User: The target is NrdH-redoxin from Bacillota: MAHKVEVYVQPGCADCRQAEEFLRELGIPFESYDVTADPEAYDRLVNRYESRVTATVVIDGQVFRGFGRNREAIARALQD
The starting antibody Fv, numbered sequentially along each chain: VH: DVQLKQSGPGLVQPSQSLSITCTVSGFSLTDYDVHWVRQSPGKGLEWLGVIDLYGETYYNAAFISRLTISKDNSKSQVFFKMNSLQANDTGIYYCGRDDYVDLEGYWGQGTSVTVSS VL: DIQMTQTTSSLSASLGDRVTISCRASQDILDFLNWYQQKPDGTVKLLIYYADDLISGVPSRFSGSGSGTDYSLTISNLEQEDIATYFCQQNFGYPYTFGGGTKLEIK

A model of the two together, with the target as the first chain:
């Protein structure tokens, strides 16, 4: 099943690197948005997804604020 | 309930090491970063460093040569060690877990450290 | 490192006044800016996170504003309990850094 996966990141963020590596290792396609370089991505993070945390992972519109603290829940969402 | 309890000596001789253990309850160290901050009478608040949920550490550059933060997730303990203390290291040392997602801050009771001249 | 500058180190004001404390970051920190209150007894309390969101239990006379590199804390209707030193702090990236503080006194 294909999921729409977005990851909101910033430079130097270890949680962000871990999120991207996790998705790559599972072979899950995703879009990665650097919120320090992309004003529209920053706006989506803060205003659409109501998050001020990187990494924020969005799976089919479901928002996970932080990757490591949500790792198991993210894995389950990707198995649906 | 979330708690961070600190232990460690309050009086330190110059050039000796400071060791503080922060024992946490109510949350897992695999889910949250733990930060260390000190408060000095003349310098206010200084962020010293962090150990993140993955066990990676980041230090304030002013302290990196003499500071080590580590943890044992299974014991719910974070360890702070700073070497070569001098009089200007006198202050109150805190471990803390901020959570900007849940709009909360949880801090240890502080460890008052006096470095005798 | 991101430097946080509070150019005003002390302020004197009267009870009931409106005061504004300024903070400047050395780069855009995208509103990842917090405000802390340090009472004269040394007690520190988080007041505002993400530039303008009040922590639960903080009086509504406190407000934050700003964006980019320039941020402010405003205390309206100043009360005696507001005597404190106020620090800004960025949590945009490591190392986290604090401003030097602004001491508020009642004249």
């Amino acid at each position: 099943m294909a999921h729409k996966v977005e990851v909101y990141v910033q430079p130097g963020c270890a949680d962000c690197r871990q999120a991207e590596e996790f998705l790559r290792e599972l072979g899950i396609p995703f879009e990665s948005y650097d919120v320090t370089a992309d004003p529209e991505a920053y706006d989506r993070l803060v205003n659409r997804y109501e998050s001020r945390v990187t990494a924020t992972v969005v799976i089919d519109g479901q928002v996970f604020r932080g990757f490591g603290r949500n790792r198991e829940a993210i894995a389950r969402a990707l198995q649906d | 309930d979330v708690q961070l309890k600190q232990s460690g000596p309050g009086l330190v001789q110059p050039s000796q090491s400071l060791s503080i253990t922060c024992t946490v309850s109510g949350f897992s160290l695999t889910d949250y970063d733990v930060h260390w901050v000190r408060q000095s009478p003349g310098k206010g608040l200084e962020w010293l460093g962090v150990i993140d949920l993955y066990g990676e550490t980041y230090y304030n550059a002013a302290f990196i040569s003499r500071l080590t933060i580590s943890k044992d997730n299974s014991k719910s303990q974070v360890f702070f060690k700073m070497n070569s203390l001098q009089a200007n290291d006198t202050g109150i040392y805190y471990c803390g877990r901020d959570d900007y997602v849940d709009l909360e801050g949880y801090w240890g009771q502080g460890t008052s450290v006096t470095v005798s001249s | 490192d991101i430097q946080m500058t509070q150019t005003t180190s002390s302020l004197s004001a009267s009870l009931g006044d409106r005061v504004t404390i300024s903070c400047r970051a050395s780069q855009d920190i995208l509103d990842f800016l917090n405000w802390y209150q340090q009472k004269p007894d040394g007690t520190v309390k988080l007041l505002i996170y993400y530039a303008d969101d009040l922590i639960s239990g903080v009086p509504s006379r406190f407000s934050g504003s700003g964006s980019g590199t320039d941020y402010s804390l405003t205390i309206s209707n100043l009360e005696q309990e507001d005597i404190a030193t106020y620090f800004c702090q960025q949590n945009f990236g490591y190392p986290y850094t604090f401003g030097g503080g602004t001491k508020l006194e009642i004249k």

Expert: All structures and outcomes here come from a structural model and, though plausible, are unverified by experiment.

User: What does light-chain L30N do?

Expert: The starting design has no reliable placement on the target, so L30's contacts are unknown. The swap is predicted to impair binding. The mutant's placement is also uncertain, leaving the cause open.

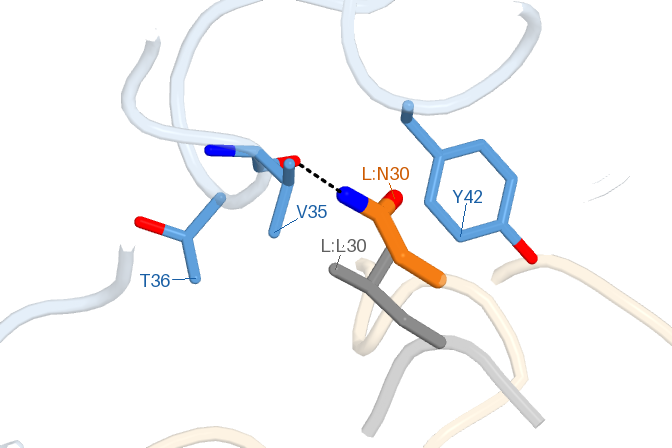
Light-chain L30N near target V35, T36 and Y42, with the old side chain gray, the new orange and target residues blue. These views use one predicted model apiece and draw its polar contacts as dashes; a bond that most other predictions lack is treated as absent in the text.

User: And heavy-chain Y54G with light-chain F32L?

Expert: Neither aromatic has known partners. This mutant is predicted to bind more weakly, with no dependable structure to show why.

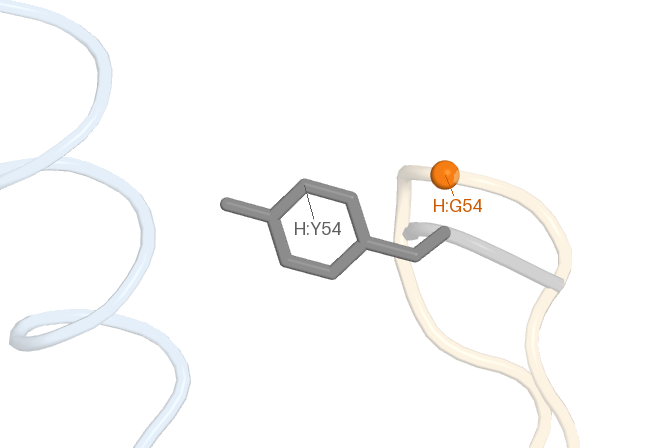
Heavy-chain Y54G, with no target residue close enough to draw.

User: Suppose heavy-chain Y54G accompanies light-chain F92K.

Expert: Again, the old contacts are unknown. The pair is predicted to be neutral. G54 grazes target Q18, while K92 rests against target T36 and makes a backbone hydrogen bond with Q10. The starting sequence remains the working design.

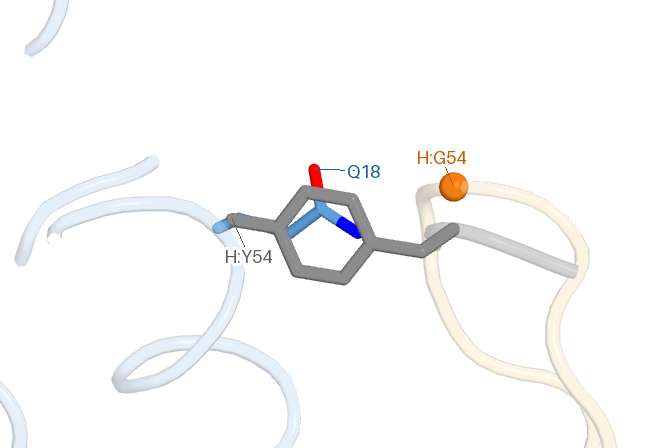
Heavy-chain Y54G beside target Q18.

User: What about heavy-chain D99T with light-chain F32Y/Y49W?

Expert: None of these residues has established contacts. Together the swaps are predicted to diminish binding, and the uncertain docking singles out no culprit.

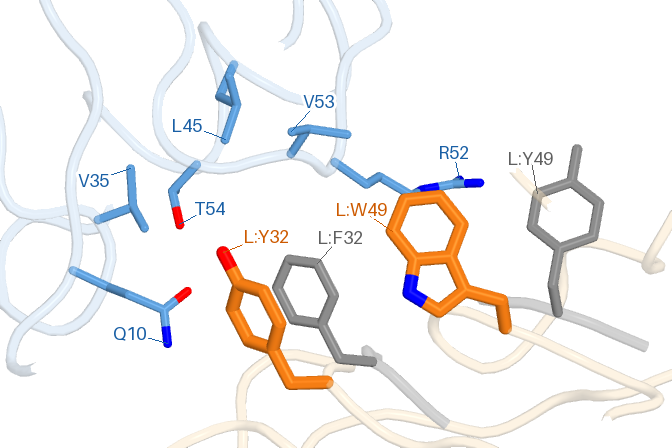
Light-chain F32Y/Y49W near target Q10, V35, R52 and V53.

User: And heavy-chain Y54G with light-chain F92Y?

Expert: Both original rings still lack known partners. The combination is predicted to be deleterious, for reasons the unsettled structure cannot reveal.

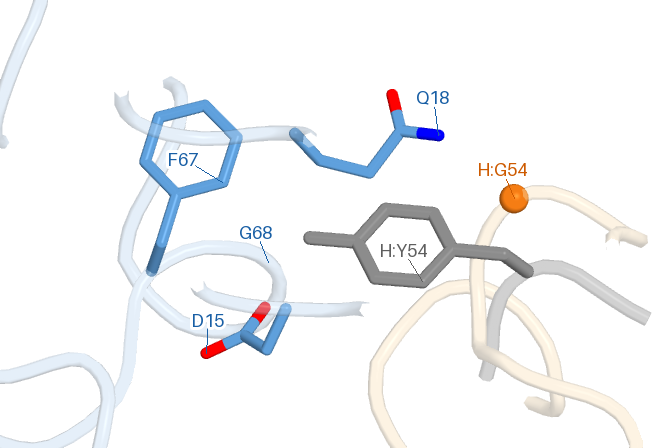
Heavy-chain Y54G near target D15, Q18, F67 and G68.

User: How does heavy-chain Y58M fare?

Expert: Y58, in CDR-H2, has no defined contacts. Methionine is predicted to improve binding, giving a new working design. M58 makes no lasting contact with the target, so the gain is unexplained.

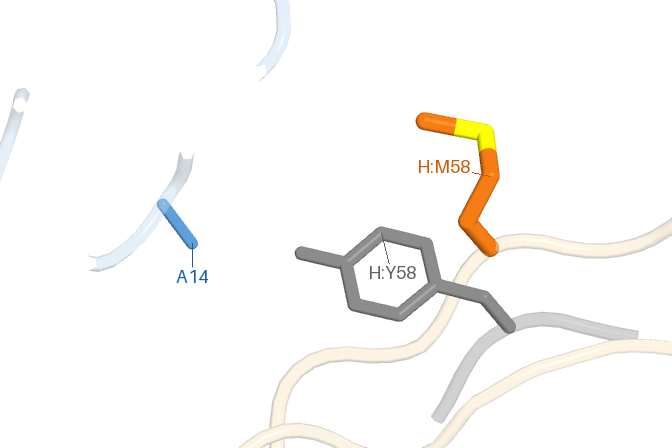
Heavy-chain Y58M near target A14.

User: What happens with heavy-chain T30I and light-chain Y50F?

Expert: T30 has no stable partner; Y50, in CDR-L2, lies against target R52. The pair is predicted to boost binding greatly and is kept. I30 stays out of steady contact, but F50 nestles against target Y42, V46 and R52, although light-chain D52 loses its salt bridge to R52. Shedding the hydroxyl may suit this partly hydrophobic patch, but T30I could contribute too.

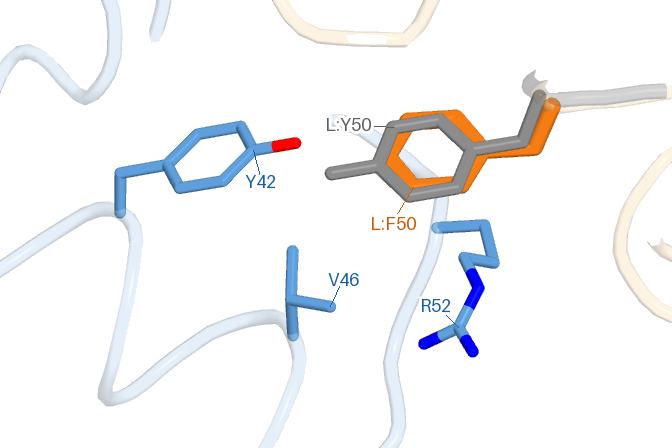
Light-chain Y50F with target Y42, V46 and R52.

User: What of heavy-chain V34F/Y54N with light-chain F50Y?

Expert: V34 has no regular contact. Y54 lies against target D15, Q18 and G68, hydrogen bonding to D15 and G68's backbone, while F50 occupies its patch. This mutant is predicted to bind far more weakly. N54 only hydrogen bonds to target E21, and F34 finds no partner. Y50 hydrogen bonds to target Y42 and keeps R52 but leaves V46. Lost aromatic packing probably outweighs the new polar contacts.

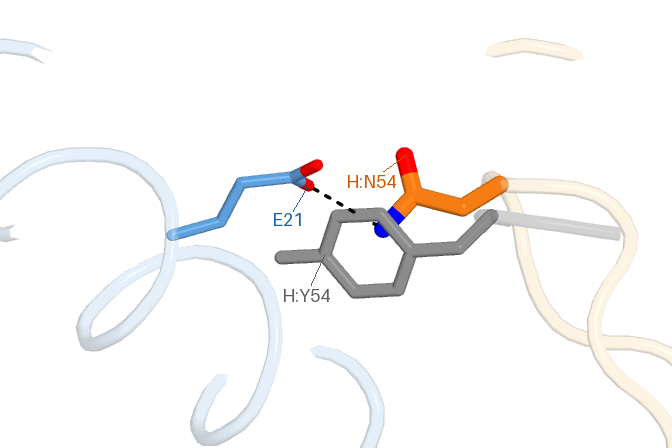
Heavy-chain Y54N beside target E21.

User: And heavy-chain D31S/D33Q/L53G?

Expert: D31 touches target R69, L53 touches G68, and D33 has no steady partner. The trio is predicted to be beneficial and carries forward. S31 and target R69 form a backbone hydrogen bond, Q33 meets target D15, and G53's backbone bonds to Q18, though heavy-chain Y54 loses its bonds to D15 and G68. Less negative charge and bulk may let these loops settle against the target's D15-bearing helix.

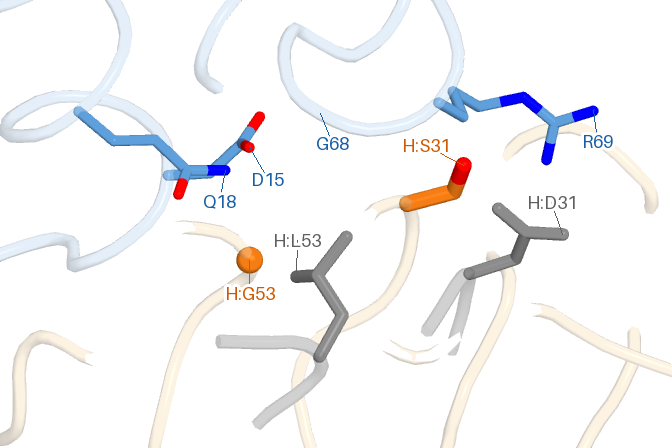
Heavy-chain D31S/L53G with target D15, Q18, G68 and R69.

User: What does heavy-chain Y100S/L103I do?

Expert: In CDR-H3, Y100 only brushes target V53, and L103 makes no consistent contact. The mutant is predicted to bind more tightly and becomes the working design. S100 skims target D15, V53 and G66; I103 remains unengaged. Heavy-chain I30, S31 and Y32 gain contacts with target Q18, R71 and G68 respectively, while CDR-H3 loses several, including D102's salt bridge to target R69. Removing the ring perhaps lets CDR-H1 sit closer.

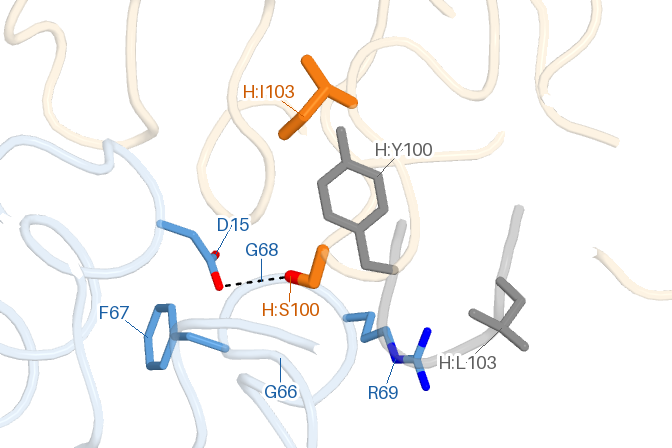
Heavy-chain Y100S/L103I near target D15, G66, F67, G68 and R69.

User: How about heavy-chain D98E/D102S?

Expert: Neither aspartate now contacts the target steadily. The swaps are predicted to leave binding about unchanged and are dropped. E98 brings negative charge near target D15, possibly offsetting a new contact between heavy-chain V101 and target V53. S102 has no partner.

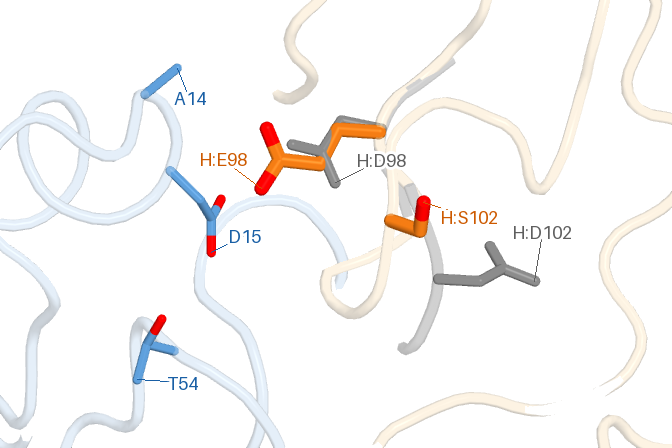
Heavy-chain D98E/D102S near target A14, D15 and T54.

User: And heavy-chain D52N/S100E with light-chain F50W?

Expert: D52 forms a salt bridge with target R17, S100 skims D15, V53 and G66, and F50 sits against Y42, V46 and R52. The set is predicted to impair binding severely. N52 merely touches target A14, E100 grazes V53 and R69, and W50 keeps the patch, adding a hydrogen bond to Y42. Heavy-chain E56 takes over the R17 bridge, but S31 and Y32 lose contacts. Neutralizing D52 or enlarging position 100 may unseat CDR-H1, though no swap is isolated.

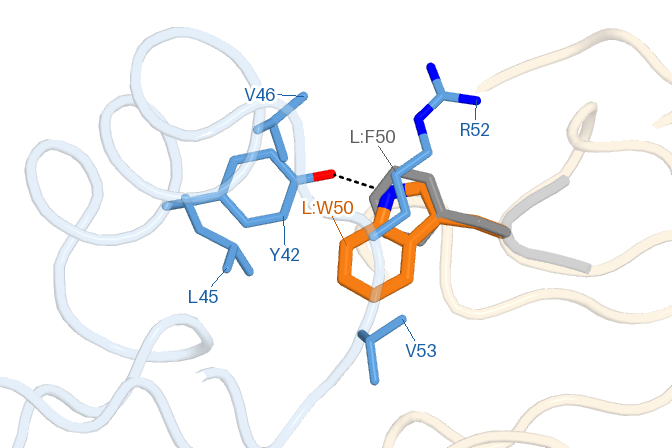
Light-chain F50W with target Y42, L45, V46, R52 and V53.

User: What about heavy-chain D102V/G105A with light-chain Y94I?

Expert: D102 and G105 have no steady partners. Y94, in CDR-L3, covers target G12 and C13 and hydrogen bonds to A14's backbone. The swaps are predicted to improve binding and are retained. V102 and A105 remain unengaged, and I94 touches only G12, while heavy-chain M58 gains target C13 and A14. A smaller residue 94 may make room for the methionine.

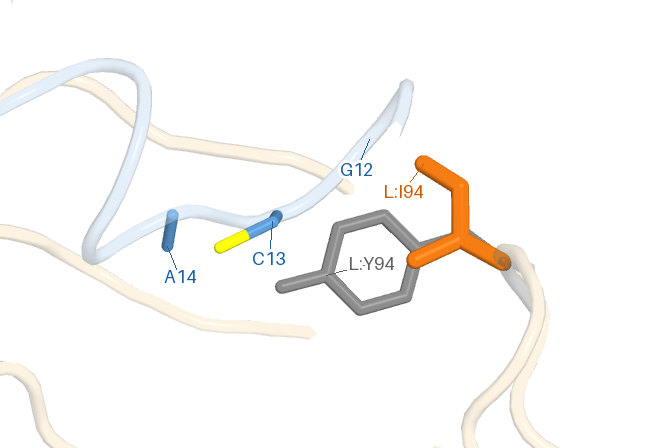
Light-chain Y94I with target G12, C13 and A14.

User: And light-chain I94L?

Expert: I94 rests on target G12. Leucine is predicted to be neutral, so isoleucine stays. L94 keeps that contact, although heavy-chain M58 loses target C13. Either aliphatic shape seems adequate.

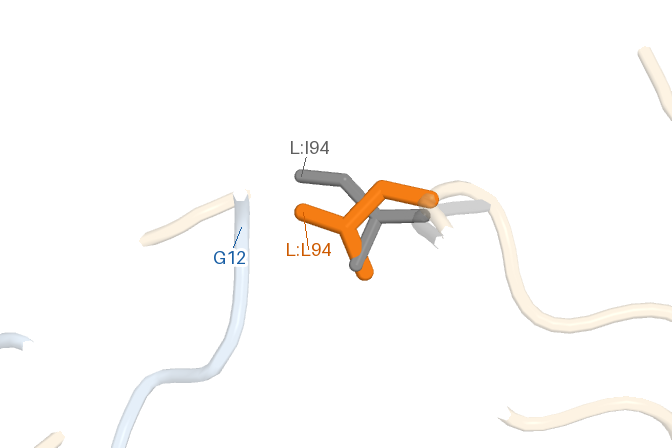
Light-chain I94L beside target G12.

User: What does heavy-chain Q33D do?

Expert: Q33, in CDR-H1, lies against target A14 and D15 and hydrogen bonds to D15 and Q18. Aspartate is predicted to diminish binding sharply. D33 bonds to Q18 and D15's backbone but loses the packing, while heavy-chain I30 and S31 lose their backbone bonds to Q18. A shorter, negative side chain probably fits poorly beside acidic D15.

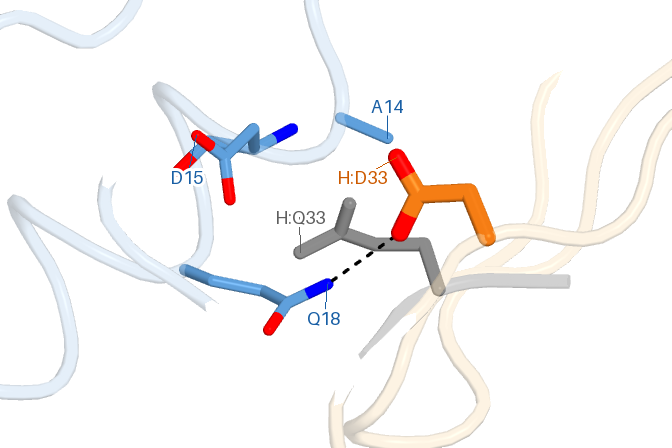
Heavy-chain Q33D with target A14, D15 and Q18.

User: Which design is best overall, and what does this target want?

Expert: The best carries heavy-chain T30I/D31S/D33Q/Y58M/L53G/Y100S/D102V/L103I/G105A and light-chain Y50F/Y94I. It is predicted to bind far more tightly than the start, with a confidently modelled interface.

Its sequence is: VH: DVQLKQSGPGLVQPSQSLSITCTVSGFSLISYQVHWVRQSPGKGLEWLGVIDGYGETMYNAAFISRLTISKDNSKSQVFFKMNSLQANDTGIYYCGRDDSVVIEAYWGQGTSVTVSS VL: DIQMTQTTSSLSASLGDRVTISCRASQDILDFLNWYQQKPDGTVKLLIYFADDLISGVPSRFSGSGSGTDYSLTISNLEQEDIATYFCQQNFGIPYTFGGGTKLEIK

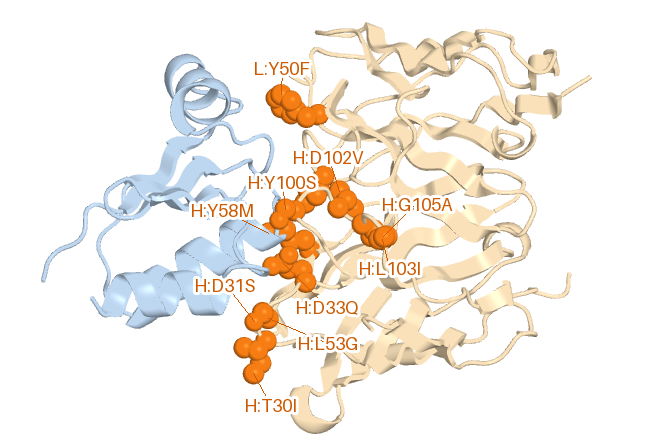
The final complex, target pale blue and binder pale orange, with changed side chains as orange spheres.

On the heavy chain, the predictions most clearly favor neutral, hydrogen-bonding Q33 against target D15 and Q18, and methionine at 58, which ends up over target G12 through A14. Mostly from grouped swaps, they also favor small residues at 31, 53 and 100, acidic D52 facing target R17, and aromatic Y54 along target Q18, E21, F22 and E25.

On the light chain, they favor F50 against target Y42, V46 and R52, and isoleucine or leucine at 94 beside target G12. The original L30, F32 and F92 cover the target surface around Q10, V35, T36 and Y42.

Above all, they disfavor aspartate at heavy-chain 33. More tentatively, avoid trading aromatic packing or the heavy-chain D52 salt bridge for smaller or neutral polar contacts.